Interviewer: An arginine stands at one end of this site, on a helix it shares with a leucine and a methionine. The protein is a HigA family addiction module antidote from Desulfobulbales, and the binder is a nanobody.

Target: MGAMHNPPHPGEIIKEDVLEAEGISVTEASRQLGVSRVTLSRLLNGKSGISVDMALRLSQWLGTTPELWLRMQDSCDLWQAGKTKRPKVKPLQSRETTSSPS

Starting nanobody: QVQLVESGGGLVQAGGTLKLSCAASGSSVYMYKMAWYRQAPGKQRELVASIFGGGVTRYADSVKGRFTISKDNAENTLYLRMNSLKPEDTAVYYCKAYTFEYGLVVEYWGQGTQVTVSS

Predicted complex (target, then binder):
């Protein structure tokens, strides 16, 4: 588990494991999902992420949980965000317990 | 870790029926998709049928109306009932499962079970 890995964009998973594997065109998938072809194409090509609305649509369409798609998105976002620098944030310091007043 | 074990293959006459099983064992992970693939000699492995999370099923055109995919969630077992078998259905049949574990899609394959349909 110490090996670094690049989580797939959820759009790639949908493209490969749903559309390509099942022989479903982008046009037909967008029609069934009730989204524009452009919206779906951007997701499939990694140009946009999965929104909560899209996760709910996918869950209805495929009978999966919506949390599946959101977890994939979060994994991808965390990996990508880890490639940029941030200001360092220190852990919240514990309150020191002083001697009890007695 | 998921382990997939297929069974139920064999020799059957054309027009016959066969039921394949794929028992999934190992850790209890959410398998958001399971599928049957097949590979005939000299051919590429092809998707036969798939079942998504809550039982949404799809079939290759060549088997539609003849094959039925199903999953028993309590037994964690995938099935493929094959009716009206044709010699063209002769192939090794593989079970596949798709999971999402530790930030990755993890795919598991069974070792396959031979189906031979004689004319």

How do they meet?

Designer: The structures and binding effects discussed here are all computed, with none measured in a laboratory. Numbering runs sequentially along each chain, without an antibody scheme. That arginine is target Arg71, beside Leu68 and Met72, and the binder covers this patch with Tyr30 and Tyr32 from CDR1 and Phe100 from CDR3. In CDR2, Phe52 lies against target Val18, Glu22 and Leu62, while binder Lys33 and Arg58 form salt bridges with Glu22.

Interviewer: The first trial makes two substitutions, Tyr30Phe in CDR1 and Gly103Glu in CDR3. What happens?

Designer: The pair is predicted to be very harmful. Binder Tyr30 starts out against target Leu68, hydrogen bonded to the Thr65 backbone, and Gly103 just grazes Pro7, Pro8 and Ser75. Afterwards the nanobody has no reliable placement, so the contacts cannot tell the missing hydroxyl's effect from the added acid's.

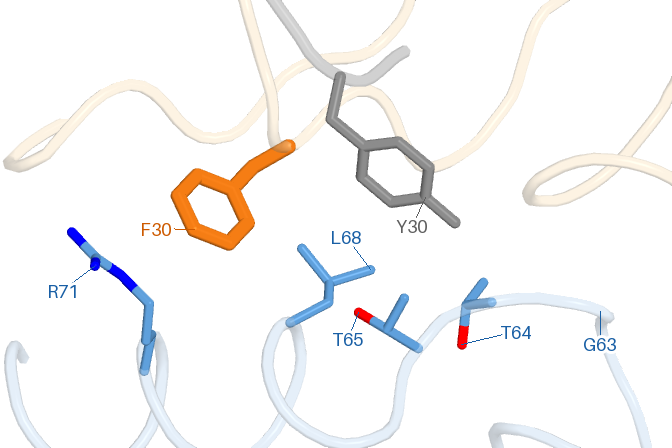
Tyr30Phe near target Thr65, Leu68 and Arg71, with the old side chain gray, the new one orange and the target's residues blue. These views use one predicted model apiece and draw its polar contacts as dashes; the text counts only contacts that most of the models share.

Interviewer: And Gly103Leu alone?

Designer: A large predicted loss, again without a trustworthy docked structure. Neither leucine nor glutamate is accepted here, so I infer that this part of CDR3 needs glycine's small size or backbone freedom.

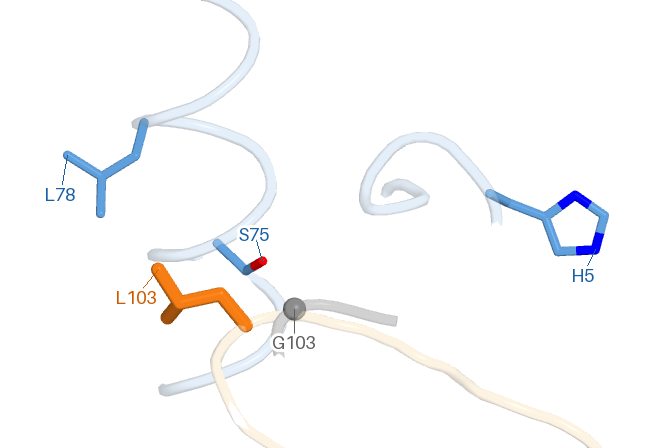
Gly103Leu with target His5, Ser75 and Leu78.

Interviewer: What about Gly55Ile in CDR2 with Leu104Arg in CDR3?

Designer: Together they are predicted to be helpful, and they carry forward in the best design so far. Binder Gly55 has no lasting contact, whereas isoleucine lays a hydrophobic side chain against target Leu62. Leu104 touches target His5, but arginine finds no regular partner. Elsewhere, binder Gly54 loses its backbone hydrogen bond with Gly63, Val29 gains one to Thr65, and Tyr30 now meets Glu67 and hydrogen bonds to Arg71. Covering Leu62 is a plausible explanation, though neither substitution is tested alone.

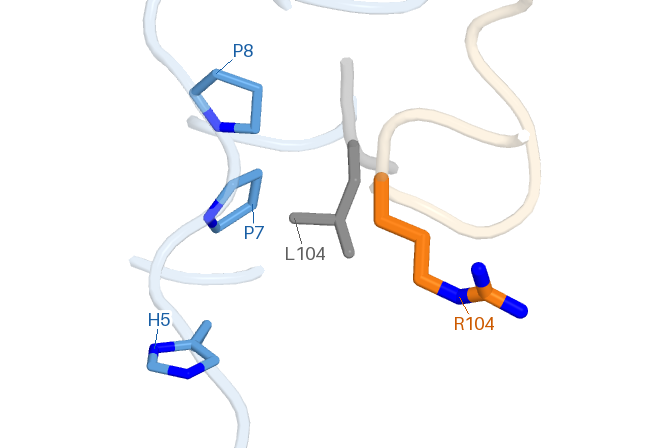
Leu104Arg with target His5, Pro7 and Pro8.

Interviewer: How does Ile55Thr compare with that design?

Designer: It is predicted to be tolerated, with little change, so isoleucine stays. Threonine keeps the contact with target Leu62 and adds a hydrogen bond to its backbone. Binder Gly54 also bonds to that backbone, while Phe52 loses touch with Leu62. The polar gains may offset reduced hydrophobic contact.

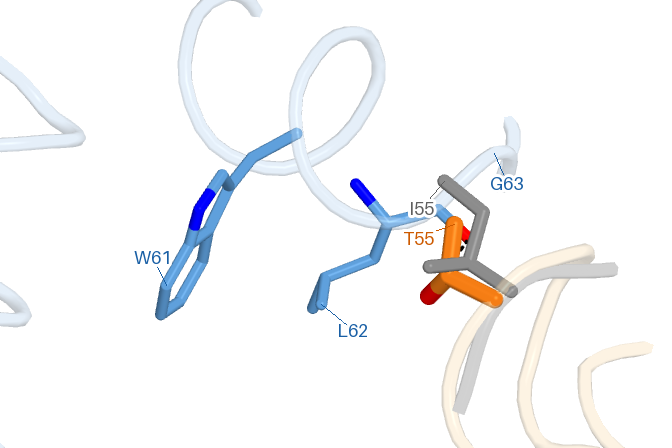
Ile55Thr with target Trp61, Leu62 and Gly63.

Interviewer: Next come Tyr30Gly and, in CDR3, Phe100Ile.

Designer: That combination is predicted to be severely damaging. Binder Tyr30 spans target Glu67, Leu68 and Arg71, but glycine only brushes Leu68. Phe100 covers Pro7, Pro8, Arg71, Met72 and Ser75, while isoleucine reaches Pro8, Leu68 and Met72. Both positions let go of Arg71, and a new hydrogen bond from the binder's Gly103 backbone to Ser75 apparently cannot compensate.

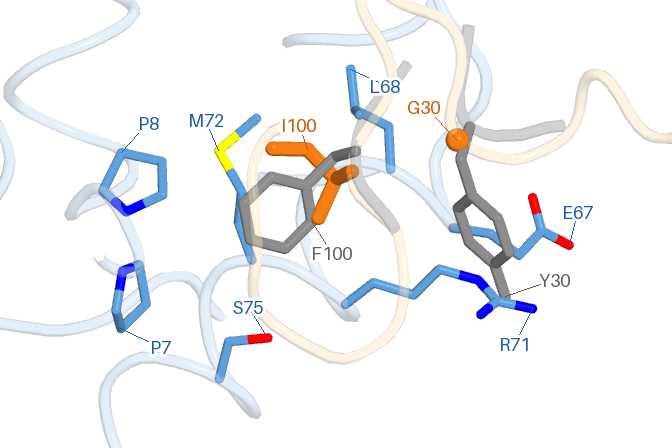
Phe100Ile and Tyr30Gly with target Pro7, Pro8, Glu67, Leu68, Arg71, Met72 and Ser75.

Interviewer: Suppose Phe100Ile is paired with Val56Ile in CDR2.

Designer: The predicted loss is large here too. Binder Ile56 touches target Val18 and Glu22 just as valine does, but Ile100 is left with Ile13 and Met72. CDR1 also loosens, losing the Val29 bond to Thr65 and the Tyr30 contacts with Glu67 and Leu68, although new contacts form with target Ala21 and Gly63. Phe100Ile is common to both trials, which suggests, without isolating it, that a branched chain substitutes poorly for the flat ring.

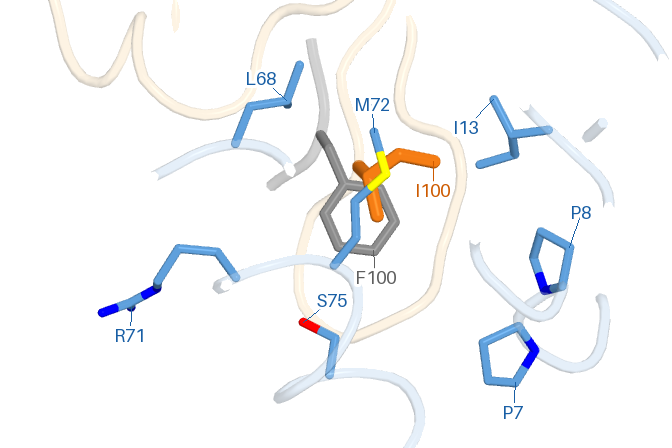
Phe100Ile with target Pro7, Pro8, Ile13, Leu68, Arg71, Met72 and Ser75.

Interviewer: What do Phe52Asn in CDR2 and Phe100Thr do?

Designer: They are predicted to be very harmful. In the best design so far, binder Phe52 nestles among target Ile13, Asp17, Val18, Leu62, Thr64 and Trp69, a largely hydrophobic group. With both rings replaced by small polar side chains, no dependable binding arrangement emerges. Lost hydrophobic burial is the likely cause, but I cannot divide it between the positions.

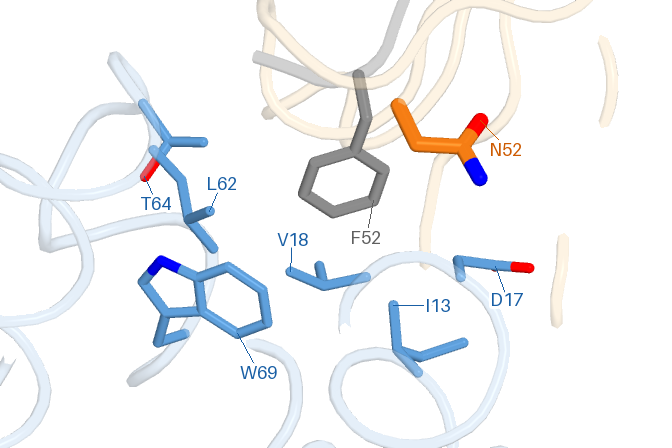
Phe52Asn with target Ile13, Asp17, Val18, Leu62, Thr64 and Trp69.

Interviewer: And Tyr30Arg with Phe100Ser?

Designer: A heavy predicted loss. Binder Arg30 gives up the tyrosine's contacts and brings a positive charge close to target Arg71, which probably repels it. Ser100 keeps only Met72 from the ring's broad footprint. The binder's Val29 bond to Thr65 and Phe52 contact with Leu62 also disappear.

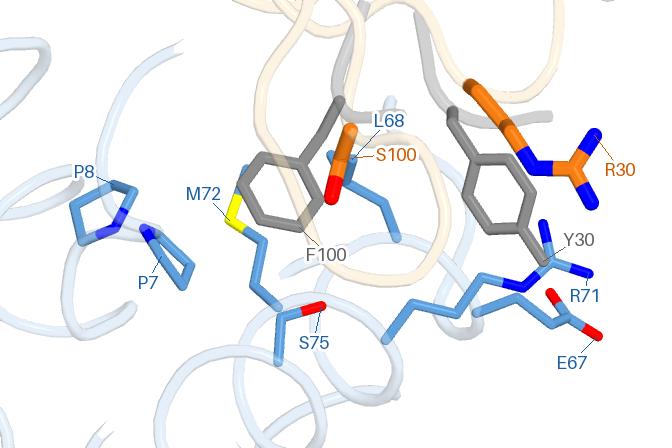
Phe100Ser and Tyr30Arg with target Pro7, Pro8, Glu67, Leu68, Arg71, Met72 and Ser75.

Interviewer: How does Tyr32Trp fare in CDR1?

Designer: It is predicted to be harmless, with no clear benefit, and tyrosine is retained. Both rings rest against target Leu68 and Met72, and tryptophan extends to Ile13 as well. There seems to be room for a larger aromatic, but an extra contact need not mean a better design.

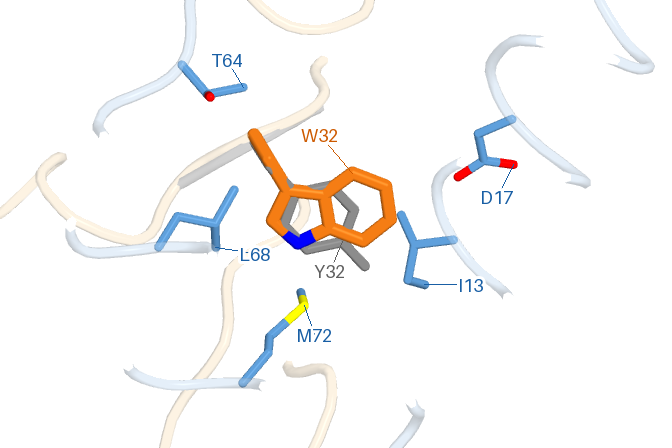
Tyr32Trp with target Ile13, Asp17, Thr64, Leu68 and Met72.

Interviewer: What about Tyr30Gly with Tyr32Ser?

Designer: These are predicted to be highly damaging. The two binder tyrosines cover target Glu67, Leu68, Arg71 and Met72 between them, and without them the complex cannot be modelled with confidence. Presumably glycine and serine leave CDR1 too little bulk to shield that helix from water.

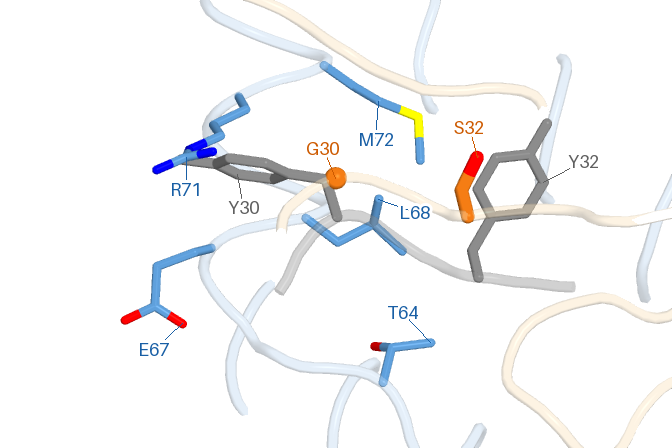
Tyr30Gly and Tyr32Ser with target Thr64, Glu67, Leu68, Arg71 and Met72.

Interviewer: Then there is Tyr30His, with Arg58Asn in CDR2.

Designer: That is a predicted loss, though a less severe one. Binder His30 keeps target Leu68 but drops Glu67 and Arg71, and the neighbouring Val29 loses its bond to Thr65. Arg58 rests against target Ala21 in this design, and the shorter asparagine makes no consistent contact. This trial alone cannot say which matters more.

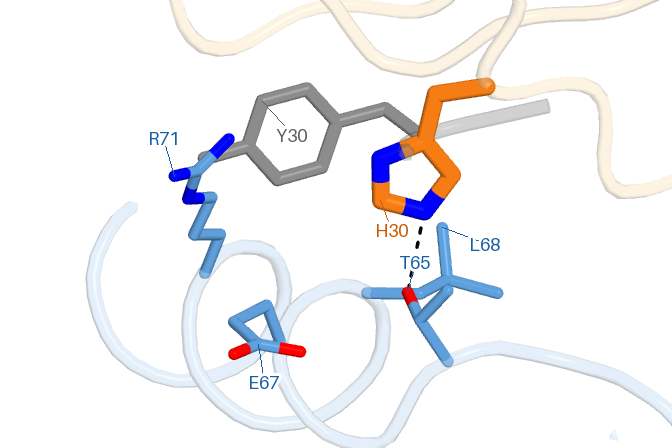
Tyr30His with target Thr65, Glu67, Leu68 and Arg71.

Interviewer: What happens with Val29Ser and Tyr30Leu, side by side in CDR1?

Designer: The pair is predicted to be advantageous, and both enter the best design so far. Binder Ser29 preserves the backbone hydrogen bond to target Thr65, sits against that residue and adds a hydrogen bond to Glu67, which valine's side chain cannot make. Leu30 covers Glu67, Leu68 and Arg71 as tyrosine does, without the hydrogen bond to Arg71. The credit belongs to the pair, but it shows that position 30 can do without a ring in this setting.

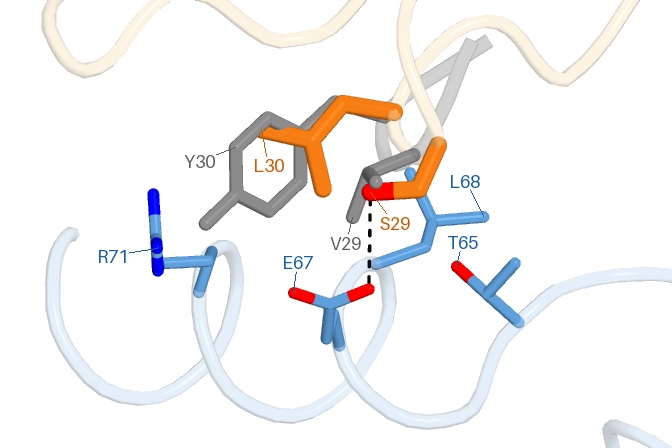
Tyr30Leu and Val29Ser with target Thr65, Glu67, Leu68 and Arg71.

Interviewer: From there, what about Tyr32Asp with Gly53Ala in CDR2?

Designer: They bring a large predicted loss. Binder Asp32 keeps target Leu68 and forms a salt bridge with Arg71, but abandons Met72. Gly53 skims Leu62, Gly63 and Thr64, whereas alanine skims Thr64 and Leu68. The whole nanobody shifts, picking up target Met4, Glu20 and Ser75 while Ser29 leaves Thr65 and Leu30 leaves Glu67. Either a charge on the hydrophobic patch or crowding by the added methyl could be responsible.

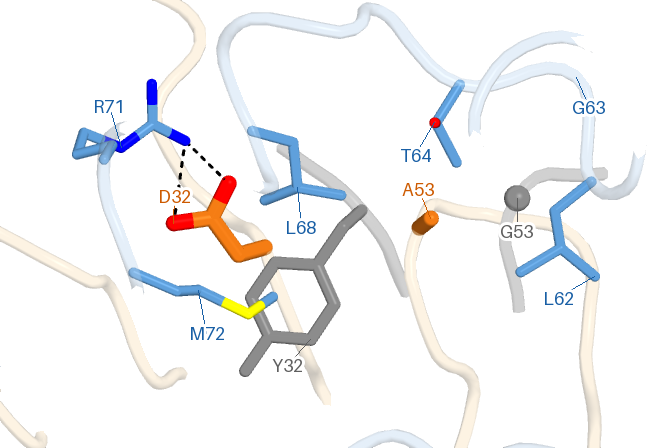
Tyr32Asp and Gly53Ala with target Leu62, Gly63, Thr64, Leu68, Arg71 and Met72.

Interviewer: And Leu30Gly with Phe100Leu?

Designer: This is predicted to be very harmful. Binder Gly30 has only glancing contact with target Leu68 and Arg71, and Leu100 holds Met72 alone. Ser29 moves its backbone hydrogen bond from Thr65 to Arg71, and Tyr32 loses Met72. Leucine is still hydrophobic, so shape may matter at position 100, although the emptied position 30 clouds that reading.

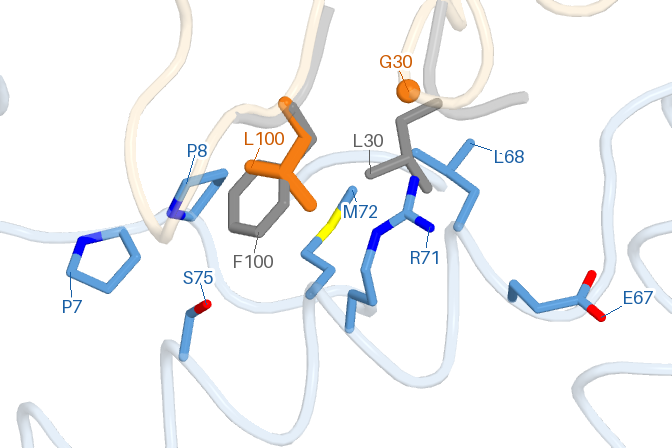
Phe100Leu and Leu30Gly with target Pro7, Pro8, Glu67, Leu68, Arg71, Met72 and Ser75.

Interviewer: How about Ser29Asp with Val56His?

Designer: The predicted loss is substantial. Binder Asp29 keeps the target Thr65 contacts but not the hydrogen bond to Glu67, an unsuitable partner for another acid. His56 touches Leu62 in place of valine's Val18 and Glu22. Binder Lys33 loses contact with Asp17, while Arg58 gains a bond to the Ala21 backbone. Charge mismatch and a poorly fitting ring are both possible causes.

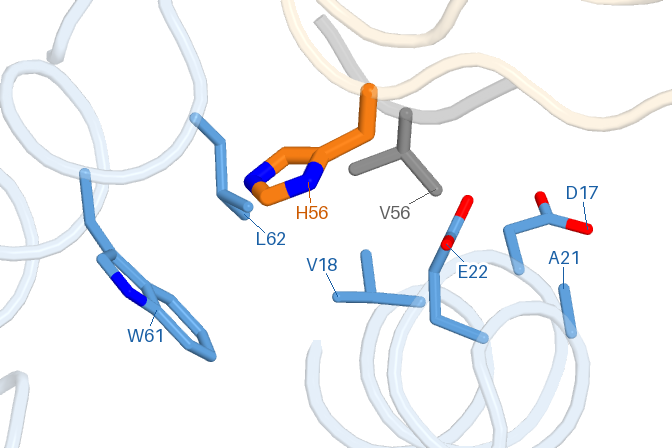
Val56His with target Asp17, Val18, Ala21, Glu22, Trp61 and Leu62.

Interviewer: What does Gly54Ser do in CDR2?

Designer: It is predicted to be helpful, and it joins the best design so far. Binder Gly54 has no persistent partner by now, while Ser54 makes a backbone-to-backbone hydrogen bond with target Leu62. Framework Asn73 also bonds to the target's Gly63 backbone, although Ser29 no longer leans against Thr65. Since serine's bond uses its main chain, I suspect it works by steadying the loop.

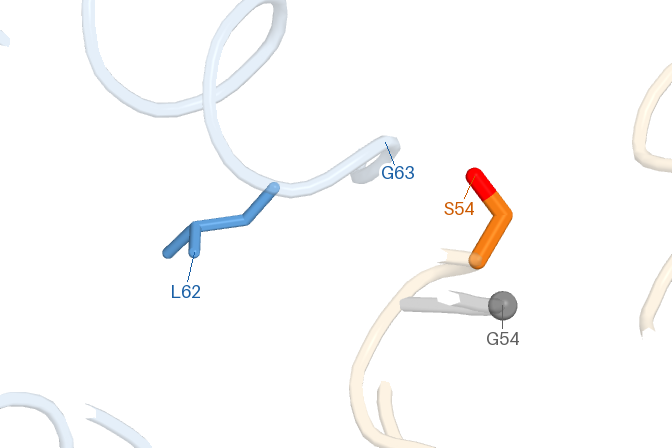
Gly54Ser with target Leu62 and Gly63.

Interviewer: And Arg58Asn by itself?

Designer: It is predicted to be tolerated, making no real difference, so arginine remains. The binder loses its contact with target Ala21, and asparagine finds no replacement. That contact therefore looks dispensable, which points to Tyr30His as the likelier cause when the two appear together.

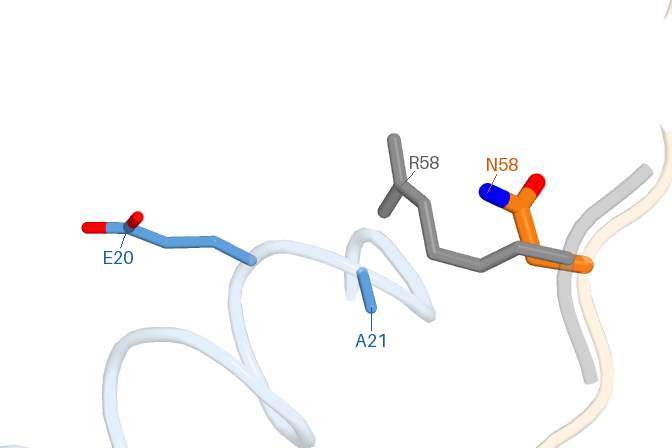
Arg58Asn with target Glu20 and Ala21.

Interviewer: What about Leu30His?

Designer: It is predicted to be damaging, so leucine stays. Binder His30 touches target Arg71 and hydrogen bonds to it, but gives up Glu67 and Leu68. Both histidine variants cover less of this helix than the residue they replace, suggesting that broad coverage is worth more here than a hydrogen bond.

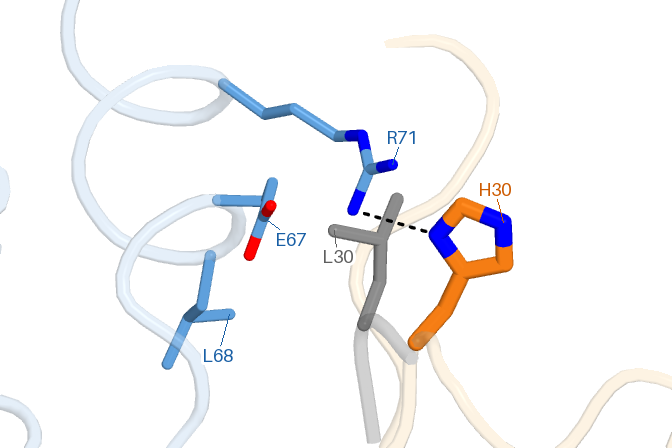
Leu30His with target Glu67, Leu68 and Arg71.

Interviewer: Which design comes out best overall?

Designer: The one carrying Val29Ser, Tyr30Leu, Gly54Ser, Gly55Ile and Leu104Arg. It is a large predicted gain over the start, with a confidently modelled interface.

Final nanobody: QVQLVESGGGLVQAGGTLKLSCAASGSSSLMYKMAWYRQAPGKQRELVASIFGSIVTRYADSVKGRFTISKDNAENTLYLRMNSLKPEDTAVYYCKAYTFEYGRVVEYWGQGTQVTVSS

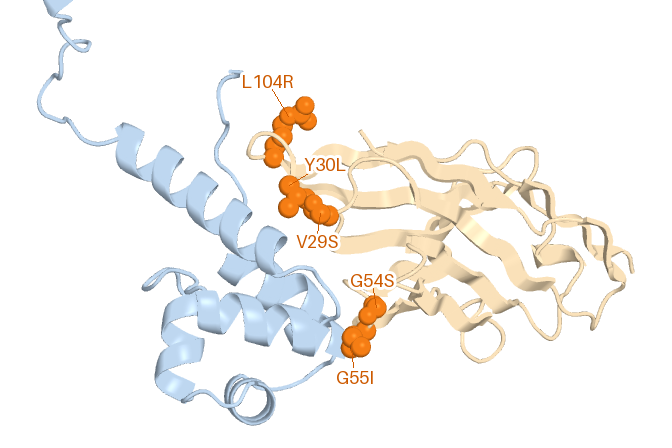
The whole final complex, with the target pale blue, the binder pale orange and the side chains that differ from the start as orange spheres.

Interviewer: So what does this target want from a binder?

Designer: The predictions favor broad hydrophobic cover in two places. On the target's Arg71 helix, that means binder Leu30 across Glu67, Leu68 and Arg71, tyrosine or tryptophan at 32 over Leu68 and Met72, and Phe100 reaching from Pro8 to Arg71, Met72 and Ser75. Next to it, binder Phe52 sits among Ile13, Val18, Leu62 and Trp69, with Val56 against Val18 and isoleucine or threonine at 55 against Leu62. The case for both phenylalanines rests on their contacts and on paired substitutions.

Around the edges, the favored design has hydrogen bonds from the binder's Ser29 backbone to Thr65, the Ser54 backbone to Leu62 and Asn73 to Gly63, plus a salt bridge from Lys33 to Asp17. Position 58 appears forgiving.

The predictions argue against a bulky replacement for binder Gly103 and against histidine at 30. Less certainly, because these changes come in pairs, they discourage shrinking positions 30, 32, 52 or 100, and placing a positive charge beside target Arg71 or a negative one beside Glu67.